User: How can a binder cover an exposed, greasy patch on a helix while also accommodating the acidic and basic side chains around it? That is the problem at this site on a carrier domain-containing protein from Gammaproteobacteria.

Target: MENVIRSYLNDLLEMDTETLQDDNNLIEYGLNSLALMFILEKLSARTKKKLNYADFVNNPTIKDWVNIIARAQQM

Starting minibinder: SKMTRKEKIEEAVRLAKRFAELQGDEEELRRLAKKIRKLLESMEEEDLDEVIERLREVKEKEPDLADDMDYLISYVKLIKKEQSQ

Backbone model:
């Protein structure tokens, strides 16, 4: 899952996501609402779970996103 | 599918513009993002290239949307890349 998220961020962000730590704030690295909506939609389709936009925007790190998805997959 | 290739290209461009213009409505933006994803995933590479060119035209004609068009072009390129794998 982390590698999938990094791939989406790399394709949609101007910054090199390969140097990005999993606890870095993605908003500070250029994440915007448009990119987040498309990433969220891609992740929802891949996992077949309804992922909550507020959870992602309020916890904008790769580490938190991985945990949010893992919890959604256990429910 | 009931849509022709030309109709899919035109619909993709229309939805992209609507997405860029629709501000502050999370639920509708997410609904549009899903529609855009499904439509683009149903299209062939040549048609995705045409969508990219049409979005570049929107960027030139509508400067207020230029940054949004750049993000949408990147998204179409992502979808296109996934089809070639």
């Amino acid at each position: 899952m982390e590698n999938v998220i990094r791939s989406y961020l790399n394709d949609l962000l101007e910054m090199d996501t390969e140097t990005l730590q999993d606890d870095n704030n993605l908003i500070e690295y250029g994440l915007n609402s448009l990119a987040l909506m498309f990433i969220l939609e891609k992740l929802s389709a891949r996992t077949k779970k309804k992922l909550n936009y507020a959870d992602f925007v309020n916890n904008p790190t790769i580490k938190d996103w991985v945990n949010i998805i893992a919890r959604a997959q256990q429910m | 599918s009931k849509m022709t290739r030309k109709e899919k290209i035109e619909e993709a461009v229309r939805l992209a513009k609507r997405f860029a213009e629709l501000q502050g409505d999370e639920e509708e933006l997410r609904r549009l993002a899903k529609k855009i994803r499904k439509l683009l995933e149903s299209m062939e590479e040549e048609d995705l290239d045409e969508v990219i060119e049409r979005l570049r035209e929107v960027k030139e004609k509508e400067p207020d949307l230029a940054d949004d068009m750049d993000y949408l072009i990147s998204y179409v390129k992502l979808i296109k890349k996934e089809q070639s794998q």

Advisor: The starting design mainly uses its helices 2 and 4, along with Phe19 from helix 1. They cover the target's nonpolar Leu34, Met37 and Phe38 and reach its charged Asp11, Glu41 and Lys42. Every structure and binding verdict here is computed from a model, not measured. Each mutant is built on and compared with the incumbent, the best design so far.

User: What happens with the binder swaps L72R and Y75W?

Advisor: This mutant is predicted to bind worse, so the starting design stays. On binder helix 4, Leu72 and Tyr75 both lie against target Phe38, and Tyr75 also meets target Lys42. The mutant cannot be placed reliably. A charge beside the nonpolar patch or an oversized ring could each be responsible.

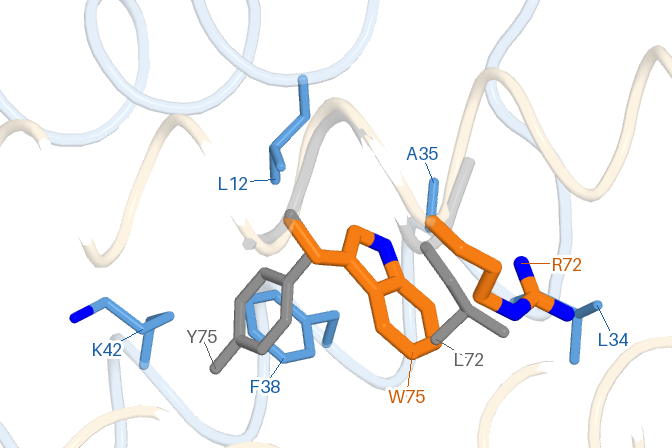
Binder swaps L72R and Y75W are shown near target Leu34, Phe38 and Lys42, with old side chains gray, new ones orange and target residues blue. The close-ups each come from a single predicted structure, whose polar contacts are dashed; some don't hold up in repeat predictions, and the text doesn't count them.

User: And L29W with K34E?

Advisor: The modelled interface improves, and both helix 2 swaps enter the incumbent. Binder Leu29 touches target Met37, whereas the larger Trp29 also reaches target Ser33. Binder Glu34 rests against target Glu41 as the lysine did, now bringing like charges together. Elsewhere, binder Glu26 leaves target Met37, and the binder's own Glu41 loses its salt bridge to target Lys42. Wider coverage by tryptophan may outweigh these costs, but neither swap is tested alone.

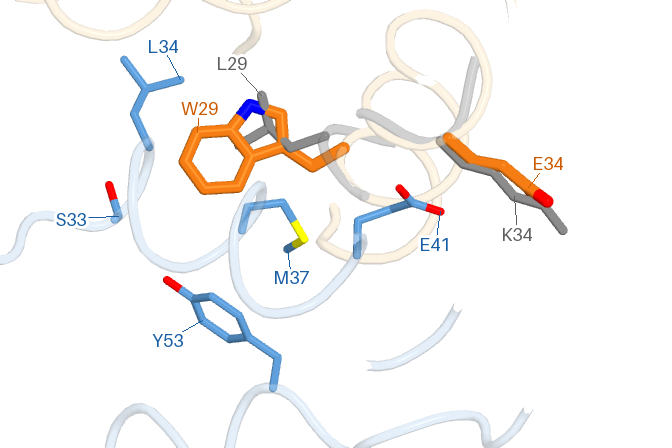
Binder swaps L29W and K34E are shown with target Ser33, Met37 and Glu41.

User: How about R37S and L78F?

Advisor: The calculation strongly disfavors the pair, and it is dropped. In the incumbent, Arg37 on helix 2 forms a salt bridge with target Glu41, while Leu78 on helix 4 sits against target Tyr8 and Asp11. Serine cannot replace that charge pair, and phenylalanine may fit poorly, though the mutant has no dependable geometry to confirm either idea.

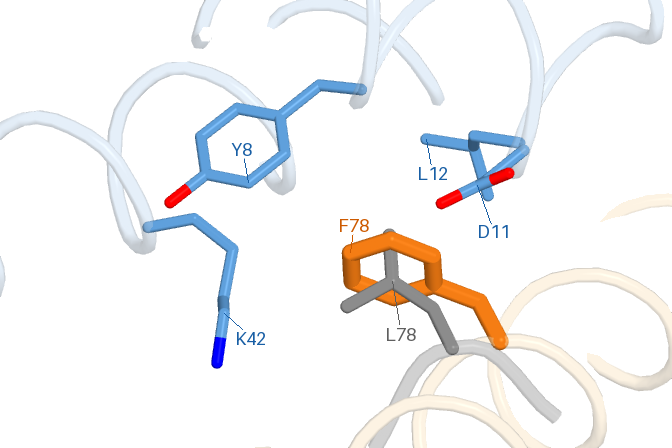
Binder swap L78F is shown beside target Tyr8, Asp11 and Leu12.

User: What does E26R do?

Advisor: It is predicted to bind worse, leaving the incumbent in place. Either side chain at this helix 2 position touches target Tyr53. The mutant even gains a hydrogen bond from binder Arg30 to target Ser44 and a salt bridge from binder Glu41 to target Lys42, so the contacts do not explain the result.

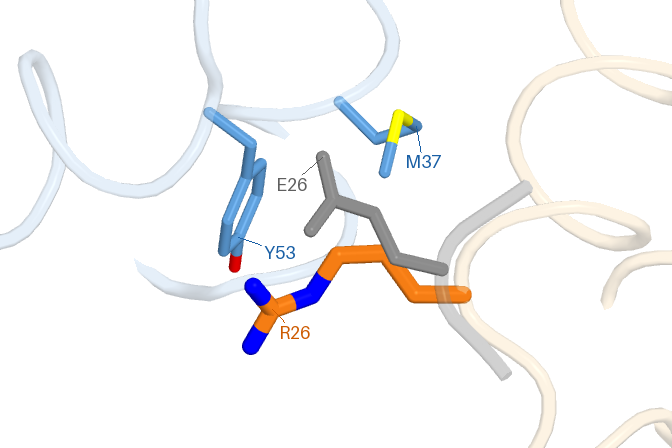
Binder swap E26R is shown near target Met37 and Tyr53.

User: And E82R?

Advisor: The modelled interface deteriorates sharply, so Glu82 stays. This residue on binder helix 4 forms a salt bridge with target Lys42. Arginine would put positive charge opposite positive charge, a plausible cause, although how the mutant sits is uncertain.

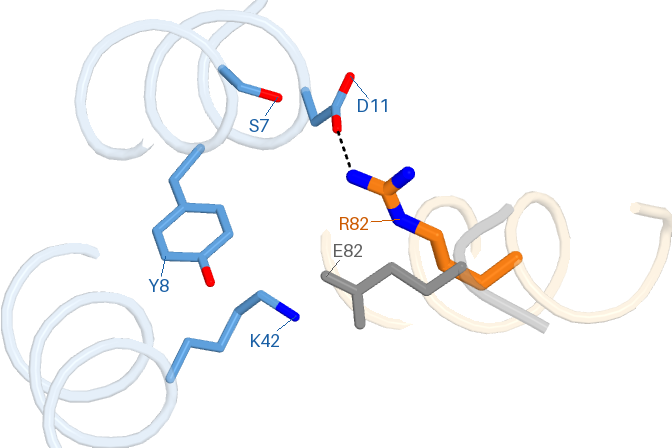
Binder swap E82R is shown with target Tyr8, Asp11 and Lys42.

User: How does Y75F fare?

Advisor: It is predicted to bind far worse and is not kept. Both rings reach from binder helix 4 to target Leu12, Phe38 and Lys42, and binder Leu78 gains contact with that lysine. The swap removes only a hydroxyl, which suggests the group matters, but the contacts do not reveal why.

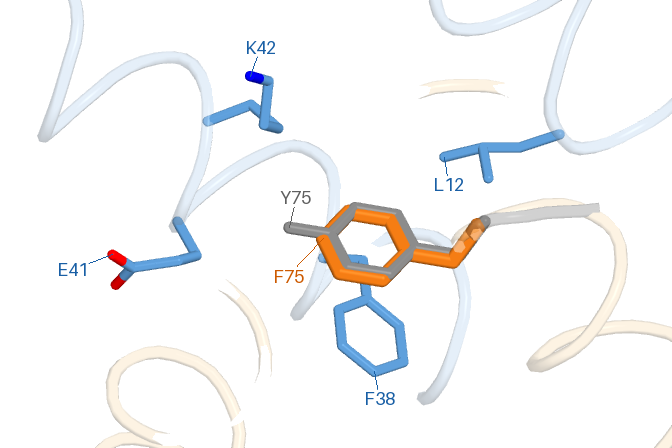
Binder swap Y75F is shown among target Leu12, Phe38 and Lys42.

User: What about R30K?

Advisor: The calculation disfavors it, and the incumbent stands. Arg30 on binder helix 2 touches target Met37 and hydrogen-bonds to the backbone of target Leu51, in a loop. Lysine keeps the first contact but loses the bond. Arginine's reach and hydrogen-bonding geometry therefore seem to supply something that charge alone does not.

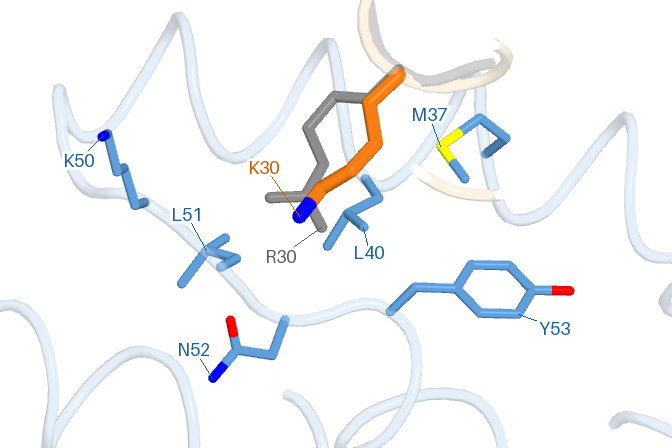
Binder swap R30K is shown near target Met37, Lys50 and Leu51.

User: And I79W together with K81Q?

Advisor: Predicted binding is much worse, so both helix 4 swaps are discarded. Binder Ile79 only grazes target Lys42, while binder Lys81 forms a salt bridge with target Asp11. Glutamine gives up that charge pairing and tryptophan may crowd the edge, but the mutant's placement is unreliable and the two effects cannot be separated.

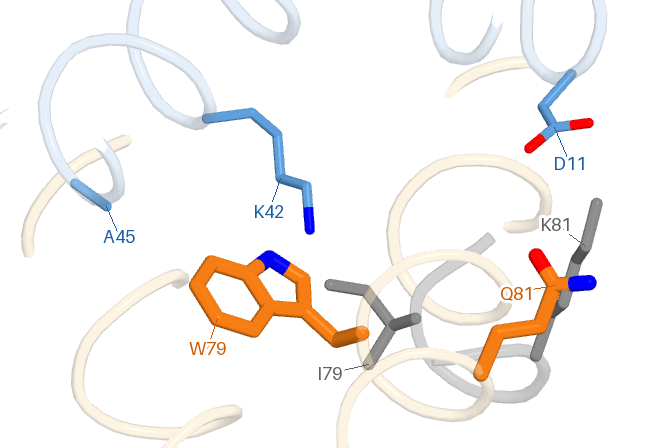
Binder swaps I79W and K81Q are shown with target Asp11, Lys42 and Ala45.

User: What comes of A33Y?

Advisor: It is heavily disfavored by the calculation, and alanine remains. Ala33 on binder helix 2 fits against target Phe38 and Glu41. No trustworthy arrangement emerges for the mutant. Where a methyl group already reaches the target, there is probably too little room for a tyrosine ring.

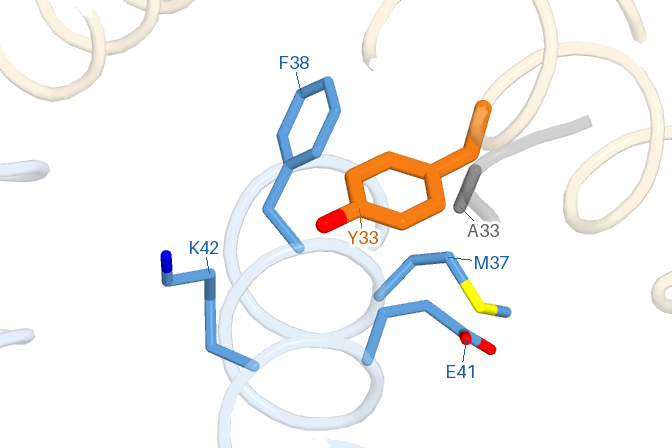
Binder swap A33Y is shown beside target Met37, Phe38 and Glu41.

User: How about L22M and D67P?

Advisor: This mutant is predicted to bind better and becomes the incumbent. Neither binder position, 22 in a loop or 67 in helix 4, has a lasting target contact before or after. Binder Tyr71 trades its hydrogen bond with target Asn32 for one to the backbone of target Gly30. Binder Leu78 also gains target Lys42, while binder Arg37 loses target Ala45. An indirect effect on the binder's shape is possible, but the contacts offer no clear explanation.

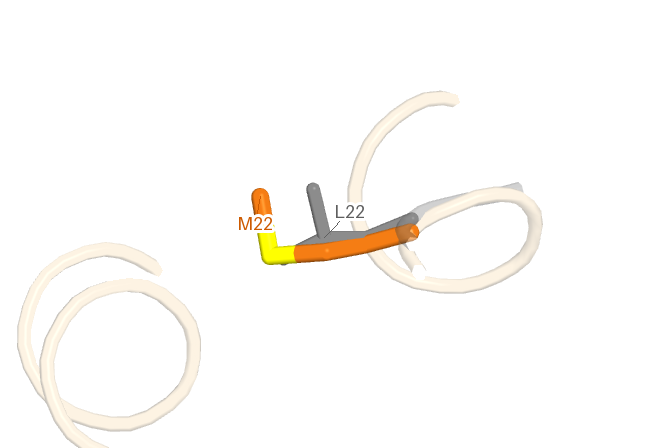
Binder swap L22M is shown, with no target residue near enough to draw.

User: What about R30K with E34R?

Advisor: The modelled interface deteriorates greatly, and neither helix 2 swap is kept. In the incumbent, binder Glu34 lies near target Glu41 and binder Arg30 near target Lys50, both like-charge pairs. E34R could relieve the first, but R30K risks the bond to the target's Leu51 backbone, as it did alone. Without a reliable mutant structure, each swap's share is unknown.

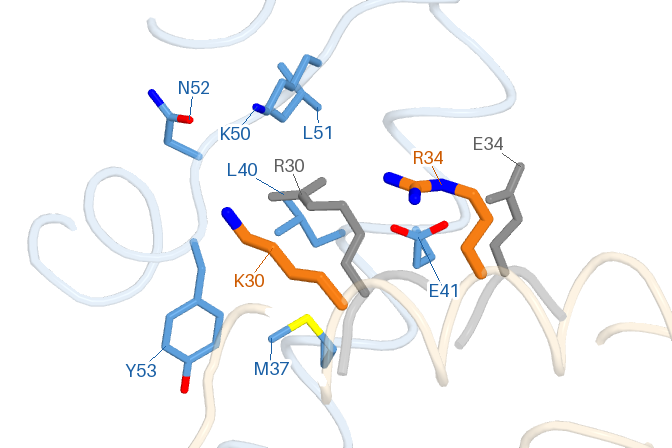
Binder swaps R30K and E34R are shown with target Glu41, Lys50 and Leu51.

User: And Y71I?

Advisor: The calculation strongly favors it, making it the new incumbent. Tyr71 on binder helix 4 touches target Leu13, Asn32, Leu34 and Ala35 and bonds to the target's Gly30 backbone. Ile71 keeps only Leu34 and Ala35. Meanwhile, binder Glu26 gains a hydrogen bond to the backbone of target Tyr53, binder Leu78 reaches target Leu12, and the charges of binder Arg30 and target Lys50 are no longer close. A compact nonpolar side chain may let both helices settle better, even while touching less itself.

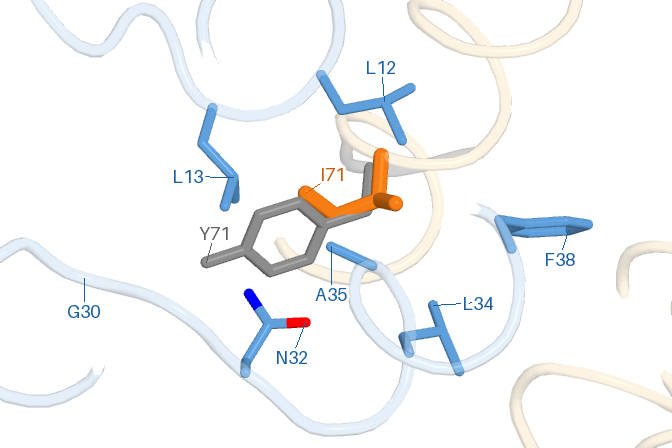
Binder swap Y71I is shown near target Gly30, Asn32, Leu34 and Ala35.

User: What does R30E do?

Advisor: It is predicted to bind far worse, so Arg30 stays. Binder Glu30 touches target Met37 and forms a salt bridge with target Lys50, but binder Glu27 loses its own bridge to that lysine. The bond to the target's Leu51 backbone also disappears. The mutant seems to exchange one charge pair for another while sacrificing the bond that lysine also failed to make.

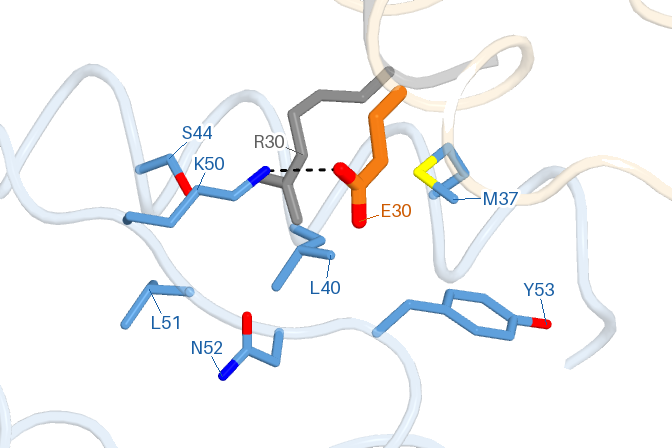
Binder swap R30E is shown with target Met37, Lys50 and Leu51.

User: How do L72I and I79V fare?

Advisor: The modelled interface deteriorates, and the incumbent is unchanged. On binder helix 4, Ile72 touches target Leu34 and Phe38 just as leucine does, while Val79 loses isoleucine's faint contact with target Lys42. Binder Ala33 also slips off target Phe38. The fit around that ring may loosen, though neither swap can be singled out.

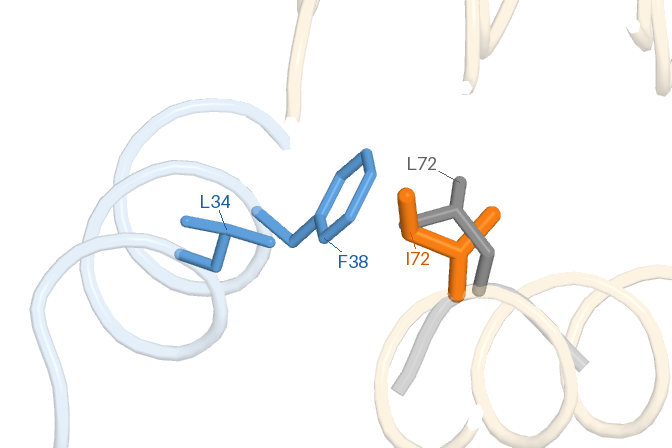
Binder swap L72I is shown beside target Leu34 and Phe38.

User: And E34D with D68Q?

Advisor: This pair is strongly disfavored by the calculation and is set aside. Asp34 on binder helix 2 remains against the like-charged target Glu41, and Gln68 on binder helix 4 retains the contact with target Leu34. Binder Glu26 loses its bond to the target's Tyr53 backbone, and binder Leu78 leaves target Lys42. Those losses may reflect a shift in seating, but the local contacts explain little.

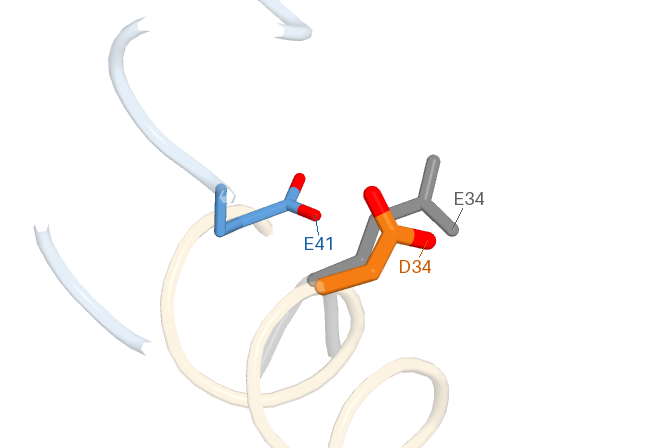
Binder swap E34D is shown next to target Glu41.

User: What does Y75F do in the present incumbent?

Advisor: Again it is predicted to bind much worse, and tyrosine is retained. The ring still meets target Leu12, Phe38 and Lys42, while binder Arg30 moves from target Lys50 toward target Met37, Leu40 and Ser44. The same outcome in two backgrounds strengthens the case for the hydroxyl without identifying its role.

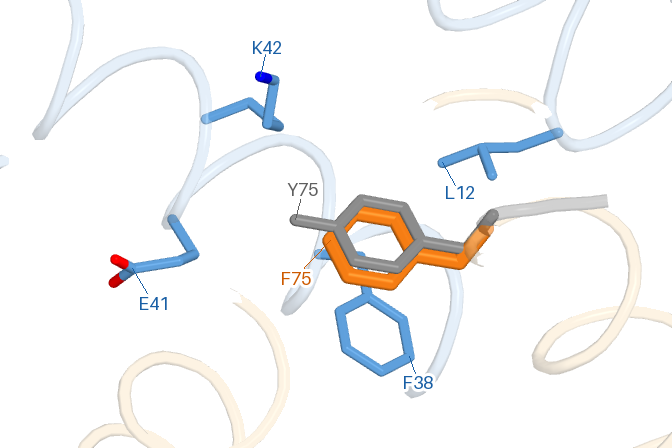
Binder swap Y75F is shown with target Leu12, Phe38, Glu41 and Lys42.

User: What about W29I and L78M?

Advisor: The calculation disfavors this mutant, so neither swap carries forward. Binder Trp29 spans target Ser33, Leu34 and Met37, whereas Ile29 reaches only Met37. Binder Met78 keeps all of leucine's partners. Among other shifts, binder Glu26 loses its bond to target Tyr53 and binder Ala33 leaves target Phe38. Reduced coverage at position 29 would fit the earlier L29W result, but both comparisons include a second swap.

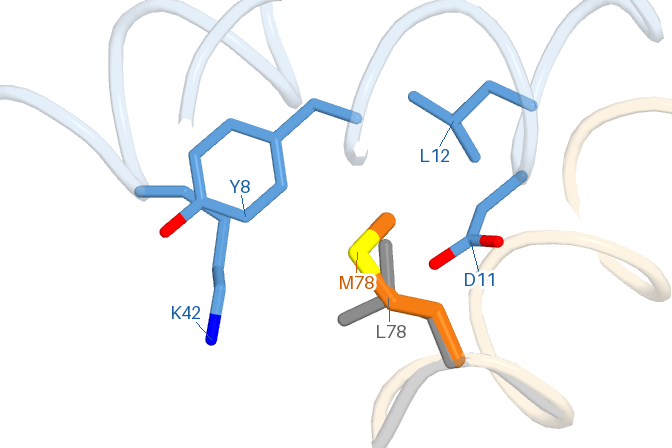
Binder swap L78M is shown among target Tyr8, Asp11, Leu12 and Lys42.

User: Which design is best overall?

Advisor: It is the incumbent carrying L22M, L29W, K34E, D67P and Y71I. It is predicted to bind far better than the start, and its interface is modelled with confidence.

Its sequence: SKMTRKEKIEEAVRLAKRFAEMQGDEEEWRRLAEKIRKLLESMEEEDLDEVIERLREVKEKEPDLAPDMDILISYVKLIKKEQSQ

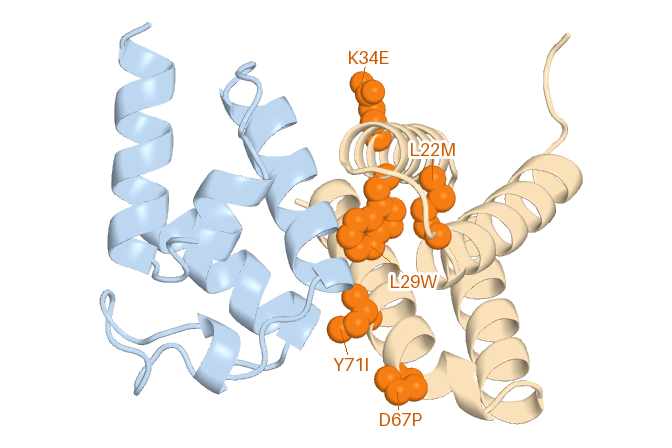
The whole complex is shown with the target pale blue, the binder pale orange and the side chains that differ from the start as orange spheres.

User: So what does this target want from a binder?

Advisor: The predictions favor a closely fitted nonpolar cover for target Leu34, Met37 and Phe38, supplied by binder Phe19, Trp29, Ala33, Ile36, Ile71 and Leu72. They prefer a small side chain at 33, isoleucine over tyrosine at 71 and, less certainly, a broad ring at 29. Alongside, binder Tyr75 is favored with its hydroxyl intact, and binder Leu78 covers target Tyr8 and Leu12.

At the rim, single swaps support binder Arg30, which bonds to the target's Leu51 backbone, and glutamate over arginine at binder positions 26 and 82, facing target Tyr53 and Lys42. Binder Glu27, Arg37 and Lys81 pair with target Lys50, Glu41 and Asp11 respectively, though their individual value is untested.

The calculations argue against bulk at binder position 33, positive charge at 82, phenylalanine at 75, and lysine or glutamate at 30. They also caution against assuming that a conservative swap is harmless, or that a side chain touching more of the target gives better predicted binding.